# Mutating a nanobody against an archaeal SRPBCC domain protein

The surface this nanobody covered on its target, an SRPBCC domain-containing protein from Candidatus Marsarchaeota, had a mixed character. On one side lay a helical stretch rich in hydrophobic side chains. Beside it ran loops and strands that offered exposed backbone and several polar and acidic side chains.

Target sequence: MCLVQFEEKIVCDKSTDELWGRVSSLDDFTKYWHGTKHLSYTVNGGAIEADIVFAFGGSGHANIEIDNASRTLTITYVQGPFKGTQKIWVEKGFIASSWNVEFNGVYRLLGGWNEKHFRQGTTNALRRLCGEVTEA

Starting nanobody (VHH): QLQLVESGGGLVQPGGSLRLSCEASGFTSSINAIGWYRQAPGKQRELVAFISSSGFTGYADSVKGRFTISRDNAKNTVYLQMNSLRPEDTAIYYCAAVVTRGRRQYEYWGKGTPVTVSS

Computed backbone of the complex, before any changes:
């Protein structure tokens, strides 16, 4: 129950360039990903480090990789309520995201509830990226 | 210094109820979450419930539906309402606060309050 591991994928008819522009824009990240309350980042020699405030409470630190060739954004959470990876990528005809993270401390009790919440939140974020109307 | 003081423990019959309190003092605005742990004799300490600064809650499967965690921010106090108590709930109950400072996460612990469920 401490591990959250899943992939979500939706069909999306928007161009891959348009979708990738939305996915890779860190300044707009929280417009699409509502589980993130605040994201601030710094770029140092190509490396991107971020401090994140989560909607469920608490904060974390992450490393971010933007790979334009594969149209993949990778967030590696290294400190905070959970650790592991989140990937968001674009392919022709669809947009997808995966999570492979483990919760620590008191946050381990969010386990099964967290997987359901993360799965729902991910689907809603992907729909927002695609321009669909989602829950508030 | 952040300090946590538990109270409300005692002796109760199976099926009974207790409300535990965790009162925080010191730099309480730094608290990200408060959790309740319990430790029975000869067993490892286990996490039973938590509440985050945003009001999110979580429960161990063994206590779901019987225990309720809540917060009174005006009193800097977190409560654990324990209903339908069973002998296996017998333990010393500890509250712990999660504090994030910079890029590090710290836990601060109370001294515990004993709970005995016995016929």
């Amino acid at each position: 129950m401490c591990l959250v591991q899943f992939e979500e994928k939706i069909v999306c008819d928007k161009s891959t360039d348009e979708l990738w522009g939305r996915v890779s824009s860190l300044d707009d990240f929280t417009k699409y990903w509502h589980g993130t309350k605040h994201l601030s980042y710094t770029v140092n020699g190509g490396a991107i480090e971020a401090d994140i405030v989560f909607a469920f409470g608490g904060s974390g630190h992450a490393n971010i990789e933007i790979d334009n060739a594969s149209r993949t954004l990778t967030i590696t959470y290294v400190q905070g309520p959970f650790k592991g990876t989140q990937k968001i990528w674009v392919e022709k005809g669809f947009i997808a995201s995966s999570w492979n993270v483990e919760f620590n401390g008191v946050y381990r009790l969010l386990g099964g509830w967290n997987e359901k919440h993360f799965r729902q939140g991910t689907t809603n974020a992907l729909r927002r990226l695609c321009g669909e109307v989602t829950e508030a | 210094q952040l300090q946590l003081v538990e109270s409300g423990g005692g002796l109760v019959q199976p099926g009974g109820s207790l409300r535990l309190s965790c009162e925080a003092s010191g730099f309480t605005s730094s608290i990200n979450a408060i959790g309740w742990y319990r430790q029975a004799p000869g067993k490892q300490r286990e996490l039973v419930a938590f509440i985050s600064s945003s009001g999110f809650t979580g429960y161990a499967d063994s206590v779901k539906g019987r225990f309720t965690i809540s917060r009174d921010n005006a009193k800097n106090t977190v409560y654990l309402q324990m209903n339908s108590l069973r002998p296996e709930d017998t333990a010393i109950y500890y509250c712990a606060a999660v504090v994030t400072r910079g890029r590090r996460q710290y836990e601060y612990w109370g001294k515990g309050t004993p709970v005995t469920v016995s016929s």

Residues are numbered sequentially along each chain, without an antibody numbering scheme. All structures and binding effects here came from computation, not experiment.

In the starting design, the binder's Tyr37, Leu47, Phe50 and Val98 gathered around Val106 on the target helix. Binder Ser52 and Ser54, in the second binding loop (CDR2), hydrogen-bonded to the target's backbone, while Arg103 in CDR3 paired with target Glu49. Both chains had a phenylalanine at position 56, and these rested against each other.

1. Predicted binding after A33P/S52G was worse than that of the starting design. Binder Ala33 in CDR1 had leaned on target Tyr107, and Ser52 had hydrogen-bonded to the backbone of target Phe56. Proline restricts a loop's shape and glycine has no hydroxyl, so either could have hurt, but the variant could not be placed reliably on the target. Both mutations were dropped.

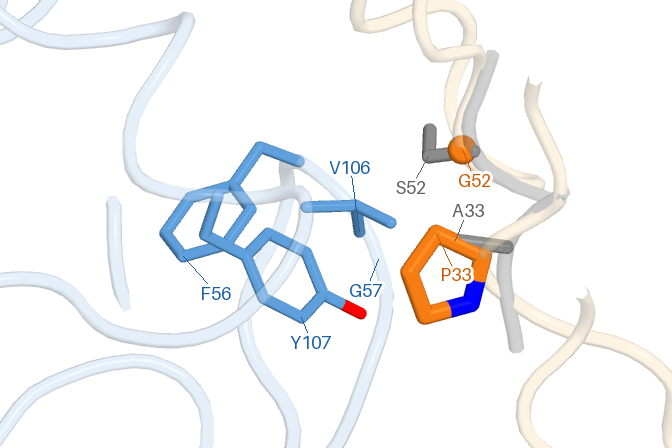
A33P/S52G laid onto the earlier design's pose near target Phe56 and Tyr107, with old side chains in gray, new ones in orange and target residues in blue. Here and below, any dashes link polar atoms that lie close in one sampled model; a bond that most other predictions lack is treated as absent in the text.

2. With F56R, modelled binding appeared greatly diminished, and the starting design stayed. The binder's Phe56, in CDR2, had nestled against target Phe56 and Trp113. No dependable arrangement emerged for the variant, but a positive charge was plausibly a poor match for this hydrophobic patch.

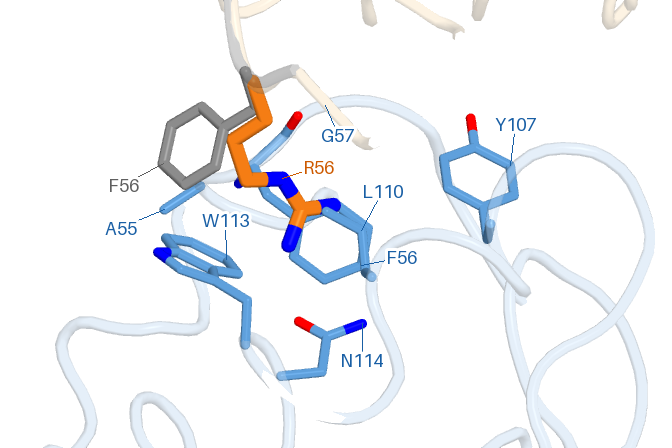
F56R laid onto the earlier design's pose, near target Phe56, Leu110 and Trp113.

3. When V98L/R103T was applied, predicted binding went down, so it was set aside. In CDR3, Val98 had touched target Val106, while Arg103 had formed a salt bridge with target Glu49, lain against His61 and made a backbone hydrogen bond to Gln79. Leucine adds bulk, and threonine lacks arginine's charge and reach. With the variant's placement uncertain, neither could be singled out.

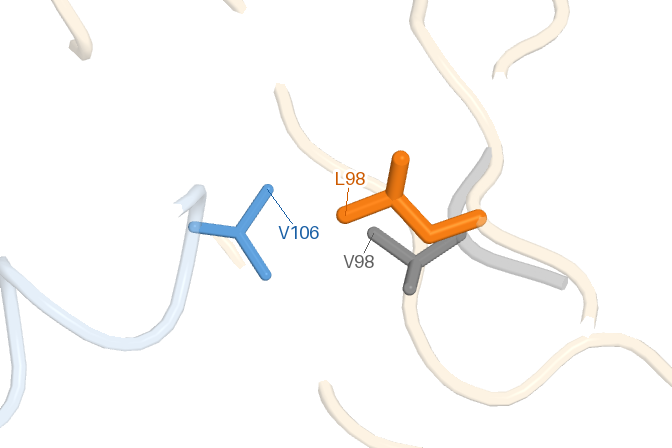
V98L laid onto the earlier design's pose, beside target Val106.

4. Once the binder acquired S53N/S54A, the complex was predicted to be far more stable. In CDR2, Ser53 had only grazed target Gly57 and Gly58, whereas Asn53 hydrogen-bonded to the Gly58 backbone. Ala54 gave up serine's hydrogen bond to the backbone of target Ala55 but stayed against target Phe56. Elsewhere, binder Arg103 lost its backbone bond to target Gln79. Asparagine's longer reach may have suited the exposed glycine backbone, and alanine the neighboring ring, though neither was tested alone. This became the best design so far.

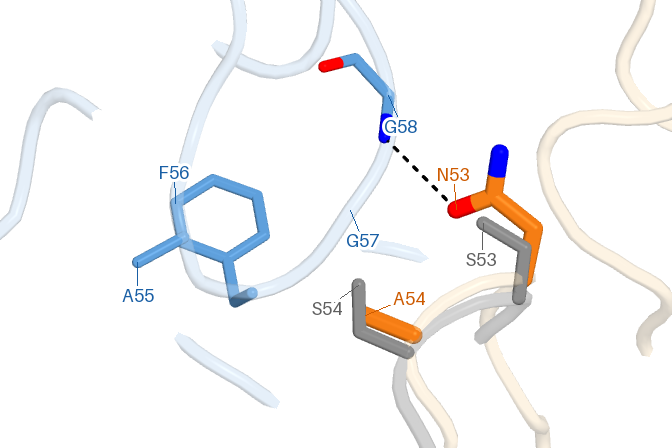
S53N/S54A beside target Ala55, Phe56, Gly57 and Gly58.

5. Computed binding after N32D/S52T was on par with that of the best design so far. Asp32 in CDR1 sat against target Gly58 as asparagine had, and Thr52, which retains a hydroxyl, preserved the hydrogen bond to the backbone of target Phe56. The pair was not carried forward.

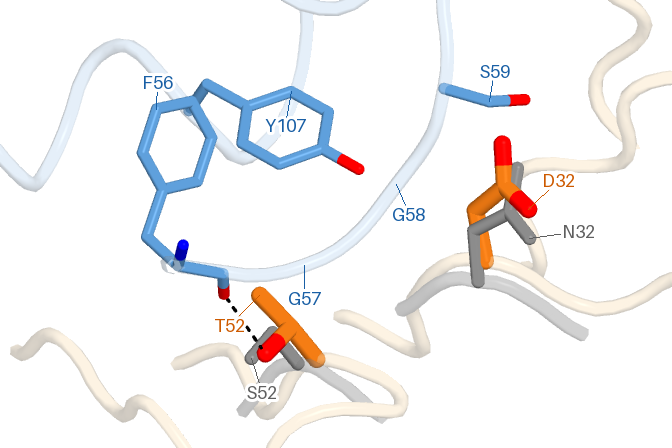
N32D/S52T with target Phe56, Gly58 and their neighbors.

6. In the presence of Y59E/R103G, predicted binding appeared diminished, and the pair was dropped. Binder position 59 in CDR2 only brushed target Leu109, before and after. Gly103 lost the salt bridge to target Glu49 and most of the contact with His61, although binder Gln105 settled against target Gly80. Losing the charge pair seemed the likelier cause, but Y59E could have contributed.

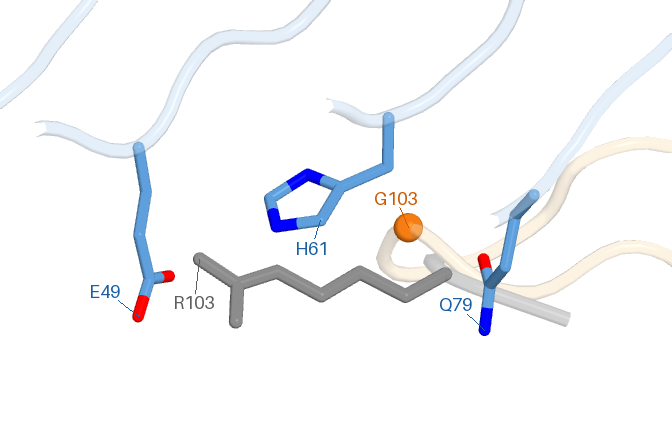
R103G with target Glu49, His61 and Gln79.

7. When R104T was applied, computed binding stayed flat. Unlike its CDR3 neighbor Arg103, Arg104 made only glancing contact with the target, at Gln79, and threonine did the same. The charge here seemed dispensable, and the best design so far was unchanged.

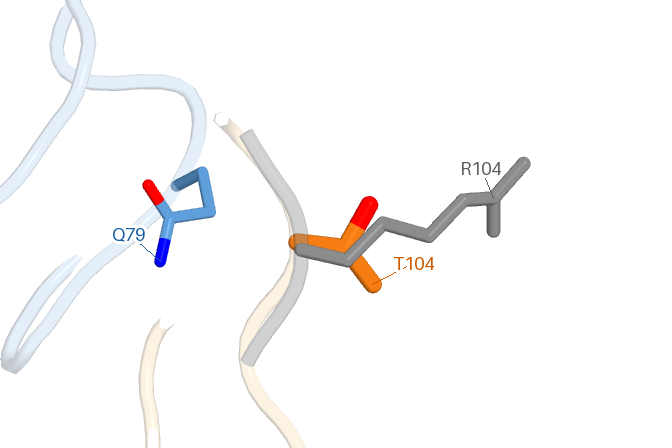
R104T beside target Gln79.

8. With F56M/G58Y in the binder, the complex was expected to be far less stable, and neither mutation was kept. Binder Phe56 had rested on target Phe56, while binder Gly58, also in CDR2, had skimmed target Leu109. The variant removed one ring and added another where there had been no side chain. It yielded no trustworthy binding geometry, and this pair alone could not show which change mattered.

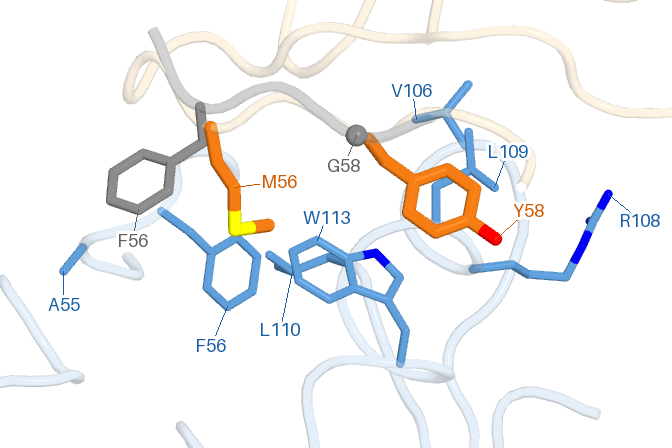
F56M/G58Y laid onto the earlier design's pose, near target Phe56, Leu109 and Trp113.

9. Predicted binding after R104K matched that of the best design so far. Lysine preserved both the positive charge and the faint contact with target Gln79, so little changed at the interface. Arginine was retained.

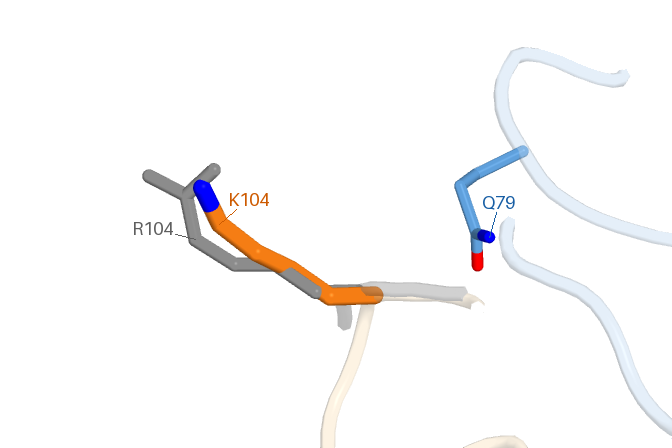
R104K beside target Gln79.

10. In the presence of F56Q, modelled binding appeared unaffected. The binder's phenylalanine had contacted target Phe56, and glutamine lay against that residue as well as Leu110 and Trp113. An aromatic ring was apparently not required, which suggested that arginine's trouble here came from its charge or length. The mutation was not adopted.

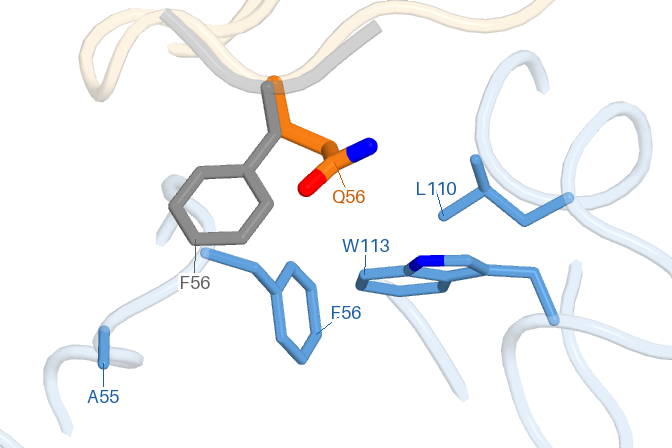
F56Q among target Ala55, Phe56, Leu110 and Trp113.

11. When V98M/R103N was introduced, predicted binding fell, and the variant was set aside. Binder Met98 kept valine's contact with target Val106 and also reached Gly105. Asn103 made a backbone hydrogen bond to target Gln79 but lost arginine's interactions with Glu49 and His61. This again pointed toward the salt bridge, without ruling out a cost from methionine.

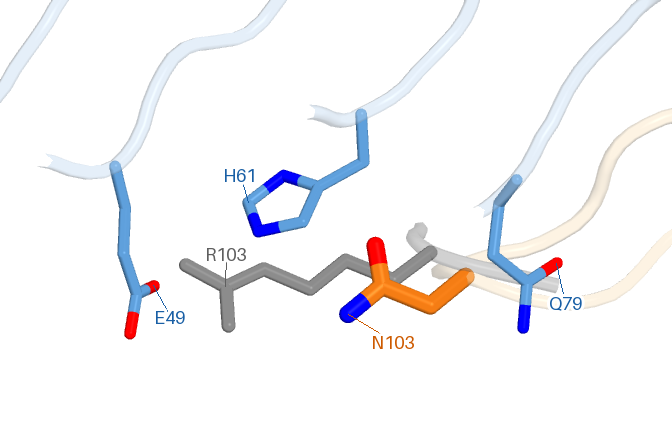
R103N with target Glu49, His61 and Gln79.

12. After the binder acquired R104S, the modelled complex was about as stable as before. The small, polar serine scarcely met target Gln79, just like arginine, so there was probably little to lose. It was not carried forward.

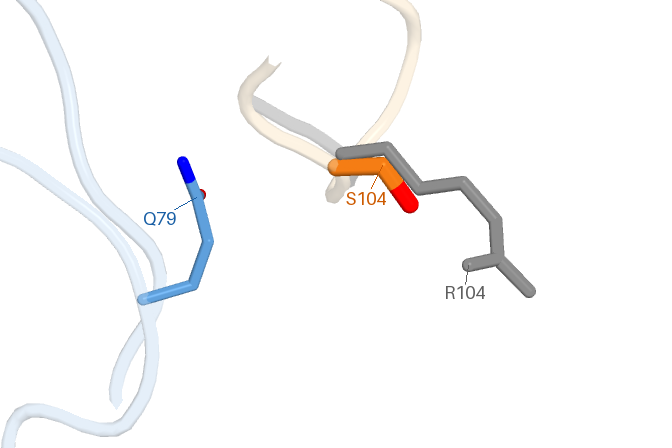
R104S beside target Gln79.

13. Computed binding after R104V was level with that of the best design so far, which stayed in place. Valine had the same marginal contact with target Gln79 as arginine. A hydrophobic side chain generally helps when it gets buried, and this position seemed too peripheral for that.

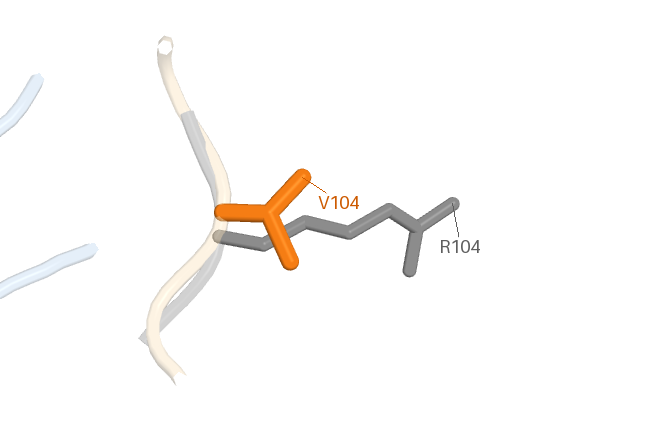
R104V, with no target residue close enough to be drawn.

14. With G58Y alone, predicted binding appeared sharply diminished, so glycine stayed. Binder Gly58 had lain just within reach of target Leu109, and the tyrosine variant could not be positioned with confidence. The large ring may have crowded the target helix, or CDR2 may have needed glycine's backbone freedom. This mutation was enough to account for the large loss in variant 8, leaving the effect of F56M unknown.

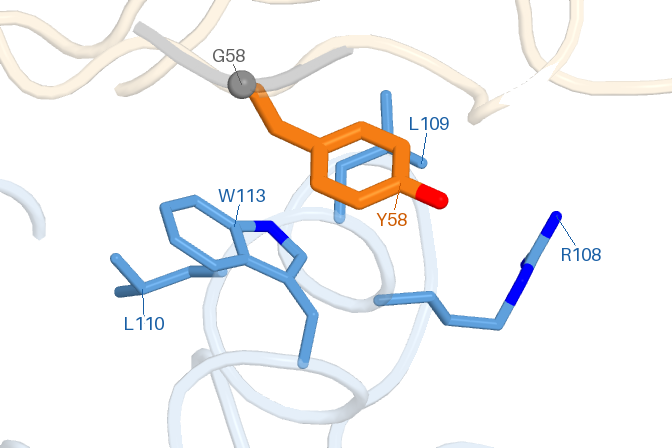
G58Y laid onto the earlier design's pose, near target Arg108, Leu109, Leu110 and Trp113.

15. When Q105N was applied, modelled binding held steady. In CDR3, Gln105 had lightly touched target Gln79, Gly80, Pro81 and Asn104, whereas the shorter asparagine hydrogen-bonded to the backbone of target Ser59. Binder Thr100 also gained contact with target Ser59, and binder Arg103 with target Asp51. The added contacts brought no clear benefit, and the mutation was left out.

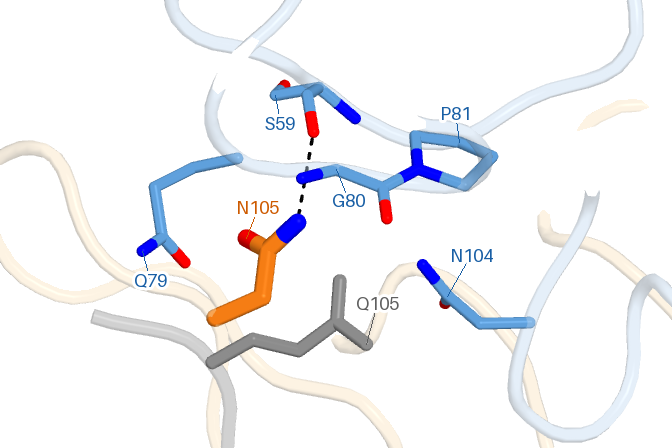
Q105N with target Ser59, Gln79, Gly80, Pro81 and Asn104.

16. Once the binder acquired N32D alone, the complex was predicted to be more stable, and the mutation was kept. Asp32 rested against target Gly58 just as Asn32 had, so the local contacts did not explain the gain. Because the same mutation gave no improvement alongside S52T in variant 5, threonine's extra methyl group may have offset the benefit there.

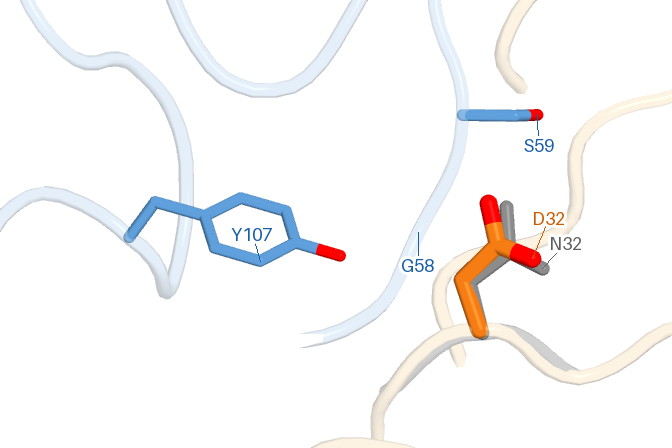
N32D with target Gly58, Ser59 and Tyr107.

The best design overall carried N32D/S53N/S54A and was predicted to bind far better than the starting design, with moderate confidence in its modelled interface.

Final sequence: QLQLVESGGGLVQPGGSLRLSCEASGFTSSIDAIGWYRQAPGKQRELVAFISNAGFTGYADSVKGRFTISRDNAKNTVYLQMNSLRPEDTAIYYCAAVVTRGRRQYEYWGKGTPVTVSS

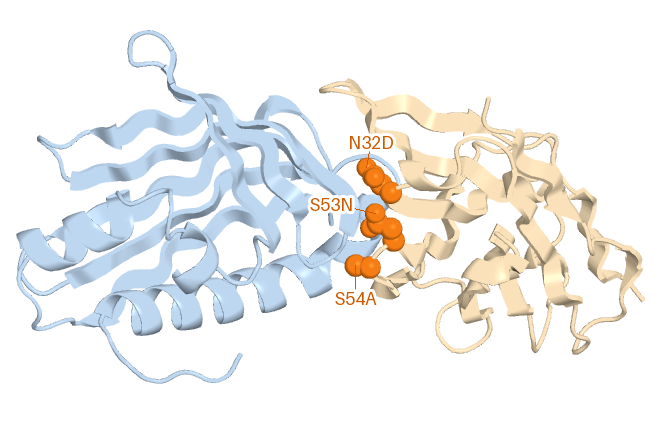
The whole final complex, with the target in pale blue, the binder in pale orange and the side chains that differ from the start as orange spheres.

For this target, the predictions favored a hydrophobic face against the helix. Binder Tyr37, Leu47, Phe50 and Val98 covered target Val106, with Phe50 also meeting Tyr107, Leu109 and Leu110. Of these binder positions, only 98 was varied, and never alone. Along the target's stretch from Phe56 to Gly58, the favored binder residues were compact: Asp32, Ser52 and Asn53 paired with Ala54, with the serine and asparagine supplying hydrogen bonds to the backbone.

The target's acidic patch appeared to want a long, positive side chain. In the final model, binder Arg103 formed salt bridges with target Glu49 and Asp51 and hydrogen-bonded to His61. Every variant that replaced it fared worse, though each carried a second mutation. There was more freedom at binder position 104, which accepted every substitution tried, at 105, which took glutamine or asparagine, and at 56, which took phenylalanine or glutamine. The predictions argued against arginine at binder position 56, tyrosine in place of binder Gly58, the A33P/S52G pair and giving up Arg103.